# An antibody Fv against the atr1 carrier domain

The target is the carrier domain of the non-reducing polyketide synthase atr1 from Stereocaulon alpinum.

Target sequence: NGAAKKLKSLIASYVGIAEDAISDDANIADLGVDSLAATELADEISNDFAKEIDGGELPMMTFGELCRIVAPEMAAK

Starting Fv, numbered sequentially along each chain: VH: EVQLLESGPGLVKPSQTLSLTCTVSGGPINRRLVQWSWIRQHPGKGLEWIGYIFYDRSTNYNPSLKSRVAMSVDTSKNQFSLTLSSVTAADTAVYYCARGNKVLGQFRIWGQGTLVTVSS VL: DIQMTQSPSSLSASVGDRVTIACRASQSISDDLNWYQQKPGKAPKLLIYAADSLRSGVPSRFSGSGSGTDFTLTISSVRPEDFATYFCQQKDGSSATFGQGTKVDIK

In silico complex, binder last:
């Protein structure tokens, strides 16, 4: 959906990787996000999506888990 | 959460330069995907995008205003600024600063807006 | 340079009415179309991004649809707090353009 695609684009741009390298099962830490970058990325996601994301928890999440937090109201129609 | 607040003179005389500053709080200005933006709204009318600046000072301006617009960023004060030269009554508007996102293309966070009147 | 045209420019509605607002781009754009609500004296508030994605906290009576050049914002059952002006906005990579706005008034 649109929200998941936008979130994928944001992460890909922030980390400098291709969007298609990010699957639902991809662990955020495995995308190359260290703890400092995770704090910054969590702040950016929180500001852009109006959802509180804990930078300490973000590396432990998969992309699919993150999507469900950020856009639960935007499930496929 | 980031908050934005516009400041500057509310009255400017024709042919002078309009100058506004946006103070960013709740987060640092040095974010590489953030387009620190100015958008204005003429009385009773719609929104007009003026342009944006990144913290590295690169800019992009509305082509219709480009010859008169300049923007700057002061990372030590966590502020970004707008100047608009050679103003006329047509530049009377509420001026908003807004936090844009290069990837998402949206403006979720806005300042409260400040009215600038251009009058003799 | 992309122009965004909204229709109608204004409309009157009663509480409970279904309201539909159109936004047309002068050339095809991706789904990078956003919708904003603005009340008098206030800054615009983002409602919908990516054409059909509802921002967190925005009531489900708001929906968006469309792609290419034709986009629609719908309020399924208008409430008193929805009387406001609505703007569409596109991004073409480096520039942003807003539609001229649609004012929704109480009948």
């Amino acid at each position: 959906n649109g929200a998941a695609k936008k979130l994928k684009s944001l992460i890909a741009s922030y980390v400098g990787i291709a969007e298609d390298a990010i699957s639902d099962d991809a662990n955020i830490a495995d995308l190359g996000v260290d703890s400092l970058a995770a704090t910054e990325l969590a702040d950016e996601i929180s500001n852009d999506f109006a959802k509180e994301i804990d930078g300490g928890e973000l590396p432990m999440m998969t992309f699919g888990e993150l999507c469900r937090i950020v856009a639960p109201e935007m499930a496929a129609k | 959460e980031v908050q934005l607040l516009e400041s500057g003179p509310g009255l400017v005389k024709p042919s002078q330069t309009l100058s506004l500053t946006c103070t960013v709080s709740g987060g640092p200005i040095n974010r590489r995907l953030v387009q620190w933006s100015w958008i204005r709204q003429h009385p009773g009318k719609g929104l007009e995008w003026i342009g944006y600046i990144f913290y590295d000072r690169s800019t992009n301006y509305n082509p219709s205003l480009k010859s008169r617009v300049a923007m700057s960023v002061d990372t030590s004060k966590n502020q970004f600024s707008l100047t608009l030269s050679s103003v006329t009554a047509a530049d009377t508007a509420v001026y908003y600063c807004a936090r844009g996102n290069k990837v998402l293309g949206q403006f979720r966070i806005w300042g409260q807006g400040t009215l600038v009147t251009v009058s003799s | 340079d992309i122009q965004m045209t909204q229709s109608p420019s204004s409309l009157s509605a009663s509480v409970g009415d279904r309201v539909t607002i159109a936004c047309r781009a002068s050339q095809s754009i991706s789904d990078d179309l956003n919708w904003y609500q603005q009340k008098p004296g206030k800054a615009p508030k983002l409602l919908i991004y990516a054409a059909d994605s509802l921002r967190s906290g925005v009531p489900s009576r708001f929906s968006g649809s469309g792609s290419g050049t034709d986009f629609t914002l719908t309020i399924s059952s208008v409430r008193p707090e929805d009387f406001a002006t609505y703007f569409c906005q596109q991004k073409d990579g480096s520039s942003a353009t807003f539609g001229q706005g649609t004012k929704v008034d109480i009948k």

All structures and outcomes here are computed predictions, untested by experiment.

## CDR-H3 and CDR-L2

The first variant is heavy R99Y. In the starting design, our baseline, this CDR-H3 arginine forms salt bridges with target Glu44 and Asp48 and rests against Asn47. Predicted affinity falls sharply. The variant has no reliable pose, plausibly because tyrosine cannot balance those negative charges.

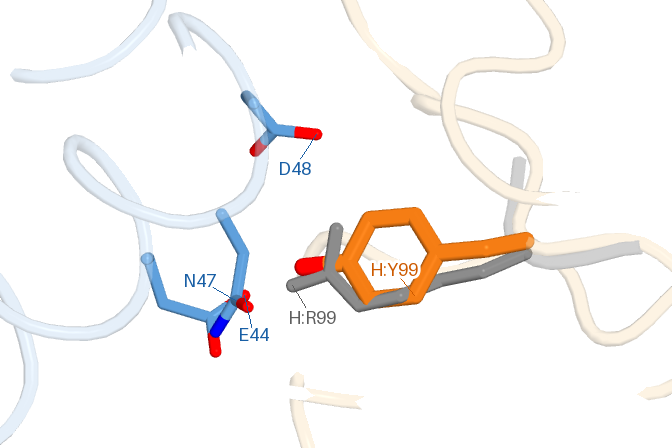
Heavy R99Y overlaid on the baseline pose near target Glu44, Asn47 and Asp48, with the old side chain gray, the new one orange and target residues blue. The close-ups each come from a single predicted structure, whose polar contacts are dashed; the text counts only contacts that most of the models share.

Heavy R99K + light S53L alters the same arginine along with a CDR-L2 serine that hydrogen bonds to the backbone of target Ala3. The pair is predicted to bind far worse, and its placement is uncertain. Lysine keeps the charge but lacks arginine's broad bonding group, while leucine has no hydroxyl. Either could be responsible.

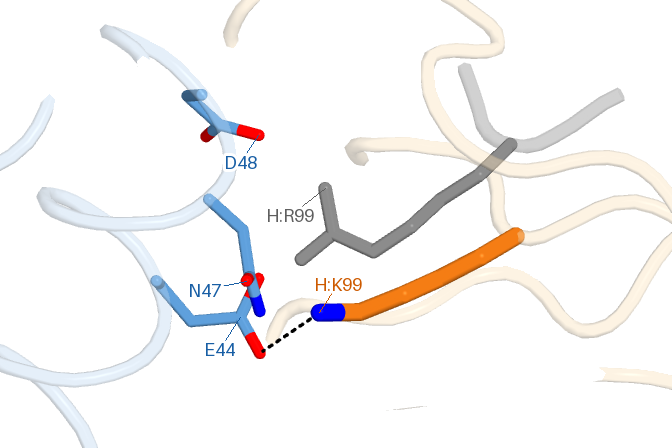
Heavy R99K beside target Glu44, Asn47 and Asp48.

Light S53G removes that serine's side chain, its link to target Ala3. This variant is expected to be a weaker binder. No dependable pose emerges, but the lost hydrogen bond or a looser loop could explain the drop.

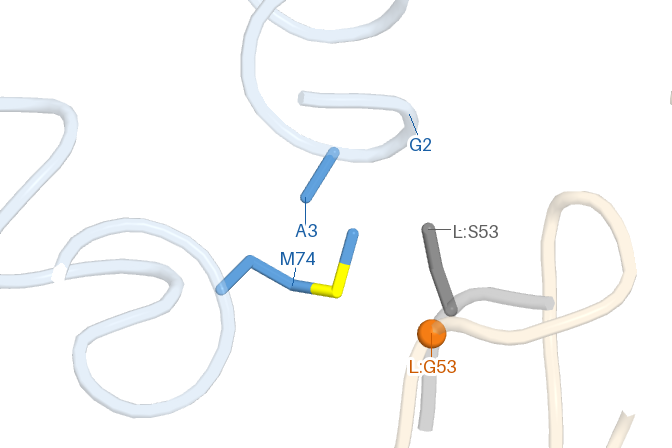
Light S53G with target Gly2, Ala3 and Met74.

Heavy Q106F replaces a CDR-H3 glutamine that hydrogen bonds to the backbone of target Asp48. It comes out ahead in the prediction and becomes the baseline. The phenylalanine only grazes Asp48, and heavy Asn101 stops packing there. However, heavy Leu104 gains a backbone hydrogen bond to target Lys6, light Tyr49 leans on that lysine, and light Ser53 bonds to the backbone of target Gly2. The ring may help by reseating its neighbours.

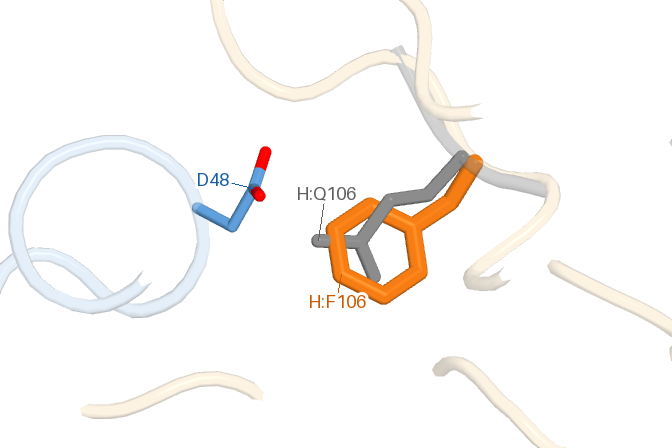
Heavy Q106F next to target Asp48.

## The CDR-H1 arginines and light Ser56

In heavy R32T + light S56N, the outgoing CDR-H1 arginine lies against target Tyr14 and bonds to its backbone, while the CDR-L2 serine hydrogen bonds to target Lys51. The variant lands far behind in the prediction, without a trustworthy pose. Threonine may be too short to reach Tyr14, though the effects cannot be separated.

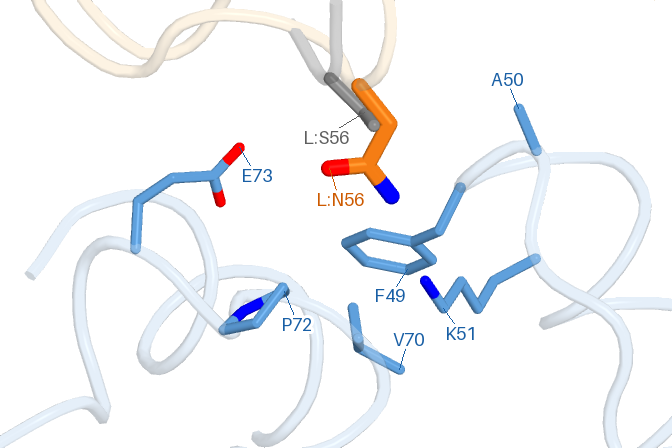
Light S56N with target Phe49, Ala50, Lys51, Val70, Pro72 and Glu73.

Heavy R31S + light S56R changes the same serine and the neighbouring arginine, which contacts target Glu40 and forms salt bridges with Asp43 and Glu44. A much weaker binder is expected, with no settled pose. Removing a positive charge from an acidic patch could hurt, as could adding one near target Lys51.

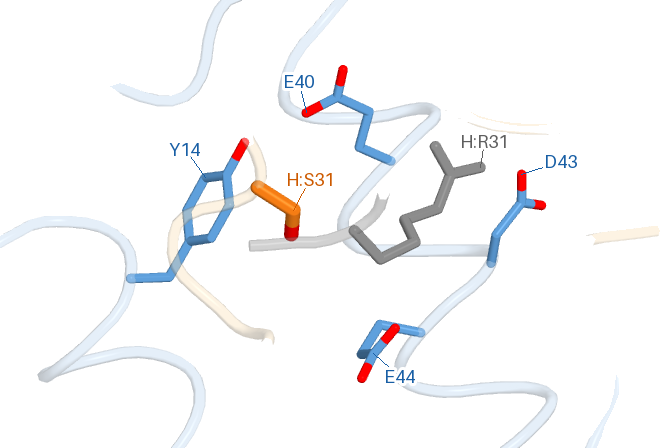
Heavy R31S facing target Tyr14, Glu40, Asp43 and Glu44.

## The middle of CDR-H3

Heavy G105K adds a side chain where glycine makes no lasting target contact. Predicted affinity is essentially unchanged, and the baseline keeps glycine. The lysine just brushes target Lys6, and heavy Arg108 now touches target Asp48. There seems to be room here, but little to gain from lysine.

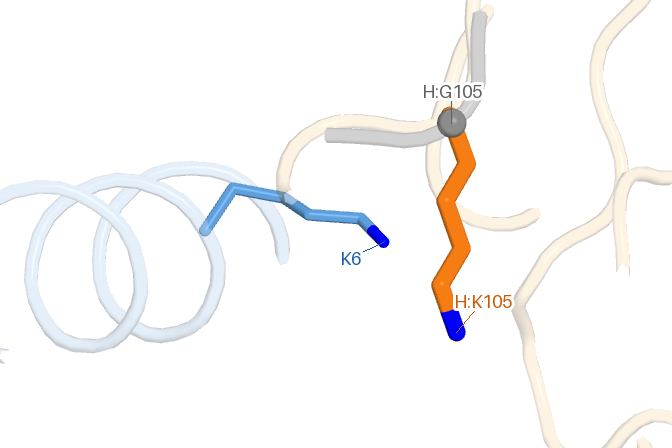
Heavy G105K near target Lys6.

Heavy V34L + V103T changes a CDR-H1 valine that skims target Glu44 and a CDR-H3 valine that sits on target Ser9 and Leu10. Predicted affinity drops steeply, and the pose is unresolved. Threonine puts a hydroxyl against a hydrophobic partner, while leucine may crowd CDR-H1. Neither is tested alone.

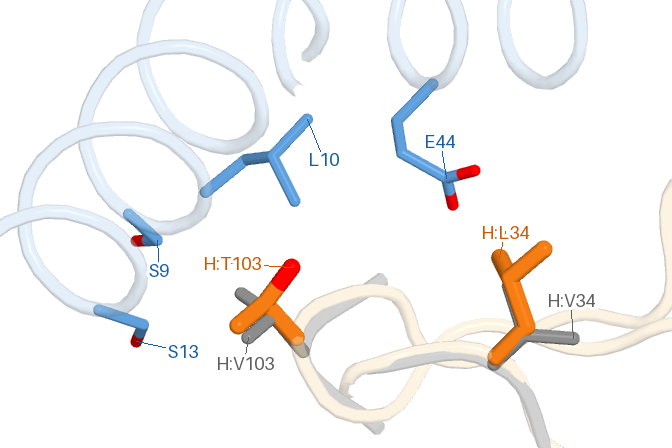
Heavy V34L + V103T overlaid on the baseline pose near target Ser9, Leu10, Ser13 and Glu44.

Next is heavy L104Y + light S56V. The leucine nestles among target Lys6, Asp48 and Phe49, and the serine bonds to target Lys51. This pair is predicted to bind much worse and cannot be placed reliably. Tyrosine may be too bulky for the site, but valine also gives up the serine's hydrogen bond.

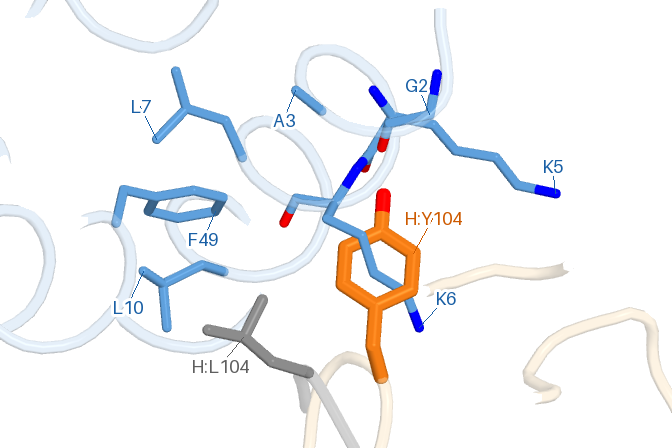
Heavy L104Y overlaid on the baseline pose among target Gly2, Ala3, Lys5, Lys6, Leu7, Leu10 and Phe49.

## CDR-H1 and nearby loop positions

Heavy L33H swaps out a CDR-H1 leucine that lies against target Tyr14. The variant comes out far behind in the prediction. With no convincing pose to inspect, one can only suggest that a polar ring fits poorly in this baseline.

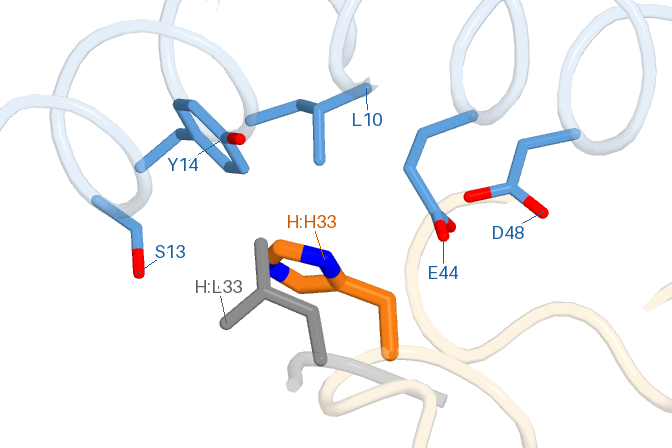
Heavy L33H with target Leu10, Ser13, Tyr14, Glu44 and Asp48.

Heavy F107I changes a CDR-H3 phenylalanine with no persistent target contact. Predicted affinity falls a long way, and the pose becomes uncertain. Contacts do not explain this, though the ring might support the loop in this design.

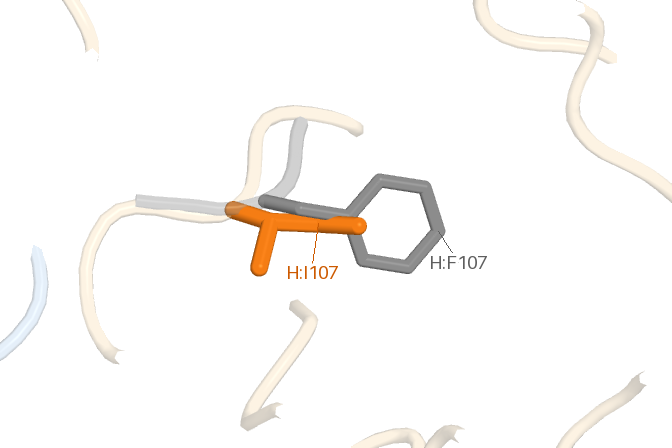
Heavy F107I, with no target residue close enough to draw.

Heavy R31N changes only the arginine facing target Glu40, Asp43 and Glu44. It is expected to be a far weaker binder and has no clear pose. Like serine earlier, asparagine is short and neutral, suggesting that this acidic patch needs reach and positive charge.

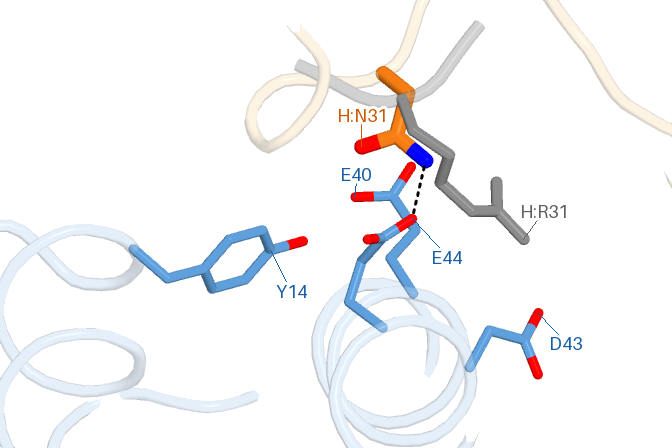
Heavy R31N facing target Tyr14, Glu40, Asp43 and Glu44.

Heavy L33G + light S53T alters the leucine on target Tyr14 and the serine that now touches and bonds to target Gly2. Binding is predicted to be much worse, again without a firm pose. Glycine leaves nothing to cover Tyr14, and threonine's extra methyl might crowd Gly2, so the cause is ambiguous.

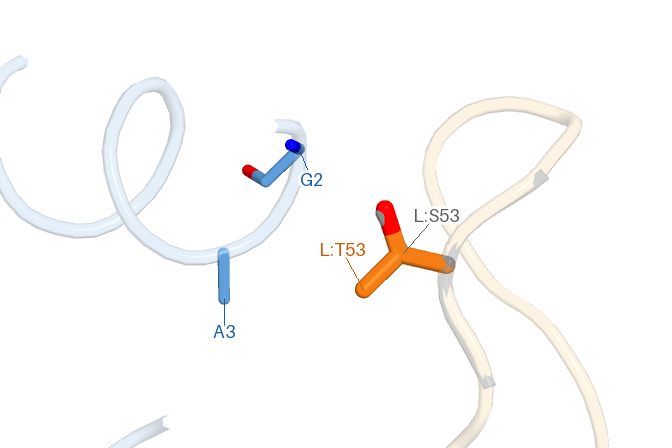
Light S53T overlaid on the baseline pose beside target Gly2 and Ala3.

## Light position 55 and the heavy-chain loops

Light R55Q replaces a CDR-L2 arginine that holds no regular contact with the target. Predicted affinity rises sharply, making this the new baseline. The glutamine hydrogen bonds to the backbone of target Asp48, and heavy Arg108 packs against that aspartate. Meanwhile, heavy Arg31 lets go of target Glu44, and heavy Arg32 loses its bond to the backbone of target Tyr14. A shorter, neutral side chain probably suits this spot because it can meet the backbone without bringing a charge into the interface.

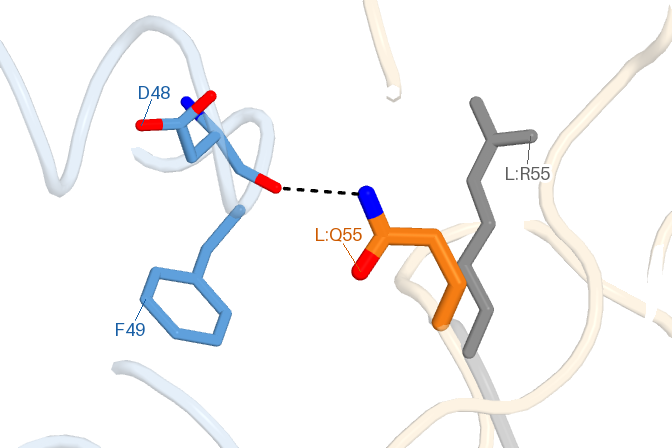
Light R55Q with target Asp48 and Phe49.

Heavy L33H + R57G changes the leucine, currently against target Ser13 and Tyr14, and a CDR-H2 arginine with no stable target contact. The pair is predicted to bind better and is carried forward. The histidine hydrogen bonds to target Ser13 and Glu44 while resting on Tyr14, and heavy Asn101 gains a bond to target Asp48. The glycine stays out of contact.

Heavy L33H alone fared far worse in the earlier prediction. Perhaps histidine can now use the Glu44 that heavy Arg31 released, but R57G may also matter, so neither substitution earns sole credit.

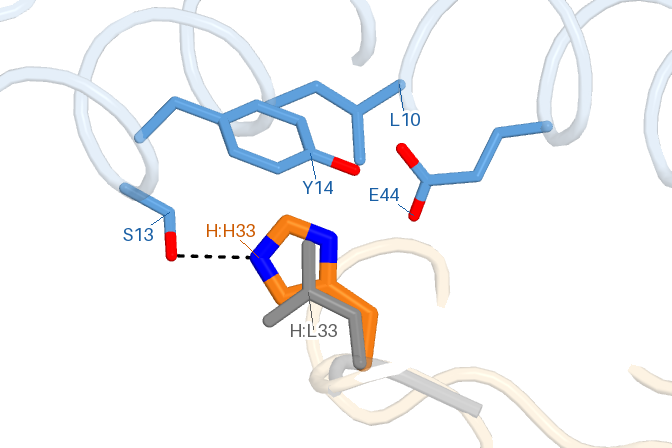
Heavy L33H with target Leu10, Ser13, Tyr14 and Glu44.

Heavy F107I is tried on this baseline, where the phenylalanine still has no lasting target contact. Predicted affinity holds about level, and the substitution is not kept. Isoleucine makes no steady contact either. Its earlier cost seems to depend on the surrounding design, in a way the contacts do not reveal.

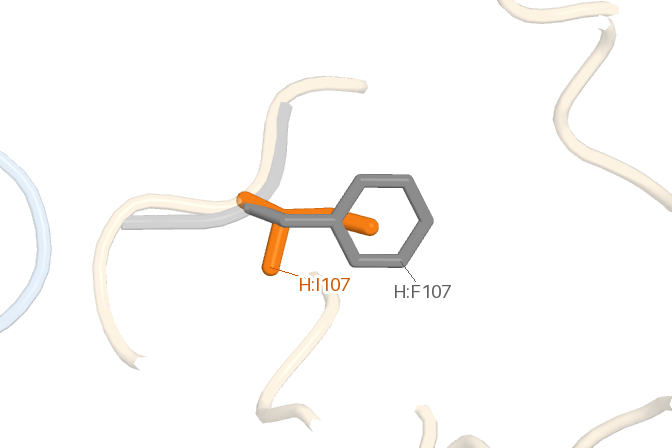
Heavy F107I, with no target residue near enough to show.

## The whole interface

The best design carries heavy L33H + R57G + Q106F and light R55Q. It is expected to be a far stronger binder than the start, and its interface is modelled with confidence.

Its sequence: VH: EVQLLESGPGLVKPSQTLSLTCTVSGGPINRRHVQWSWIRQHPGKGLEWIGYIFYDGSTNYNPSLKSRVAMSVDTSKNQFSLTLSSVTAADTAVYYCARGNKVLGFFRIWGQGTLVTVSS VL: DIQMTQSPSSLSASVGDRVTIACRASQSISDDLNWYQQKPGKAPKLLIYAADSLQSGVPSRFSGSGSGTDFTLTISSVRPEDFATYFCQQKDGSSATFGQGTKVDIK

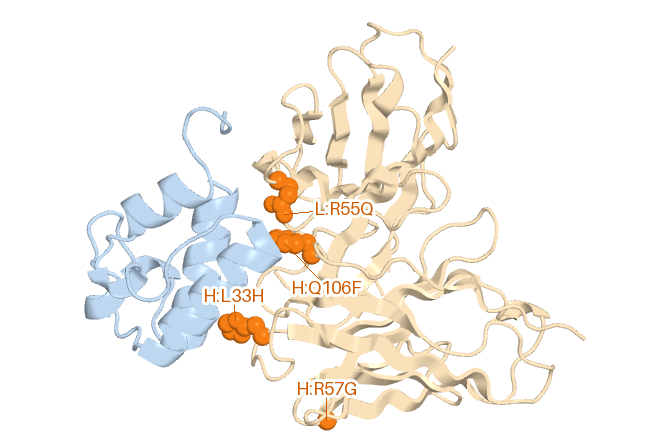
The whole complex, with the target pale blue, the binder pale orange and side chains that differ from the start as orange spheres.

The predictions favor arginines opposite the target's acidic helix: heavy Arg31 at Glu40 and Asp43, Arg32 at Glu40 and Tyr14, and Arg99 at Asp48. In this design, heavy His33 and Asn101 add hydrogen bonds around target Glu44, though histidine's value depends on context. Light Asp31 and Asp32 supply the opposite charge for target Lys5 and Lys6.

Hydrophobic side chains cover target Leu10 and Phe49, with heavy Val103, Leu104 and Phe106 joined by light Tyr49. At the backbone of target Asp48, the predictions favor a neutral hydrogen bond donor, light Gln55, while heavy Val2, Arg108 and Ile109 gather around target Asn47.

They argue against neutral replacements at heavy 31 or 99 and against glycine at light 53. Changes at heavy 32, 34, 103 and 104 and light 56 also call for caution, although they appear only in pairs.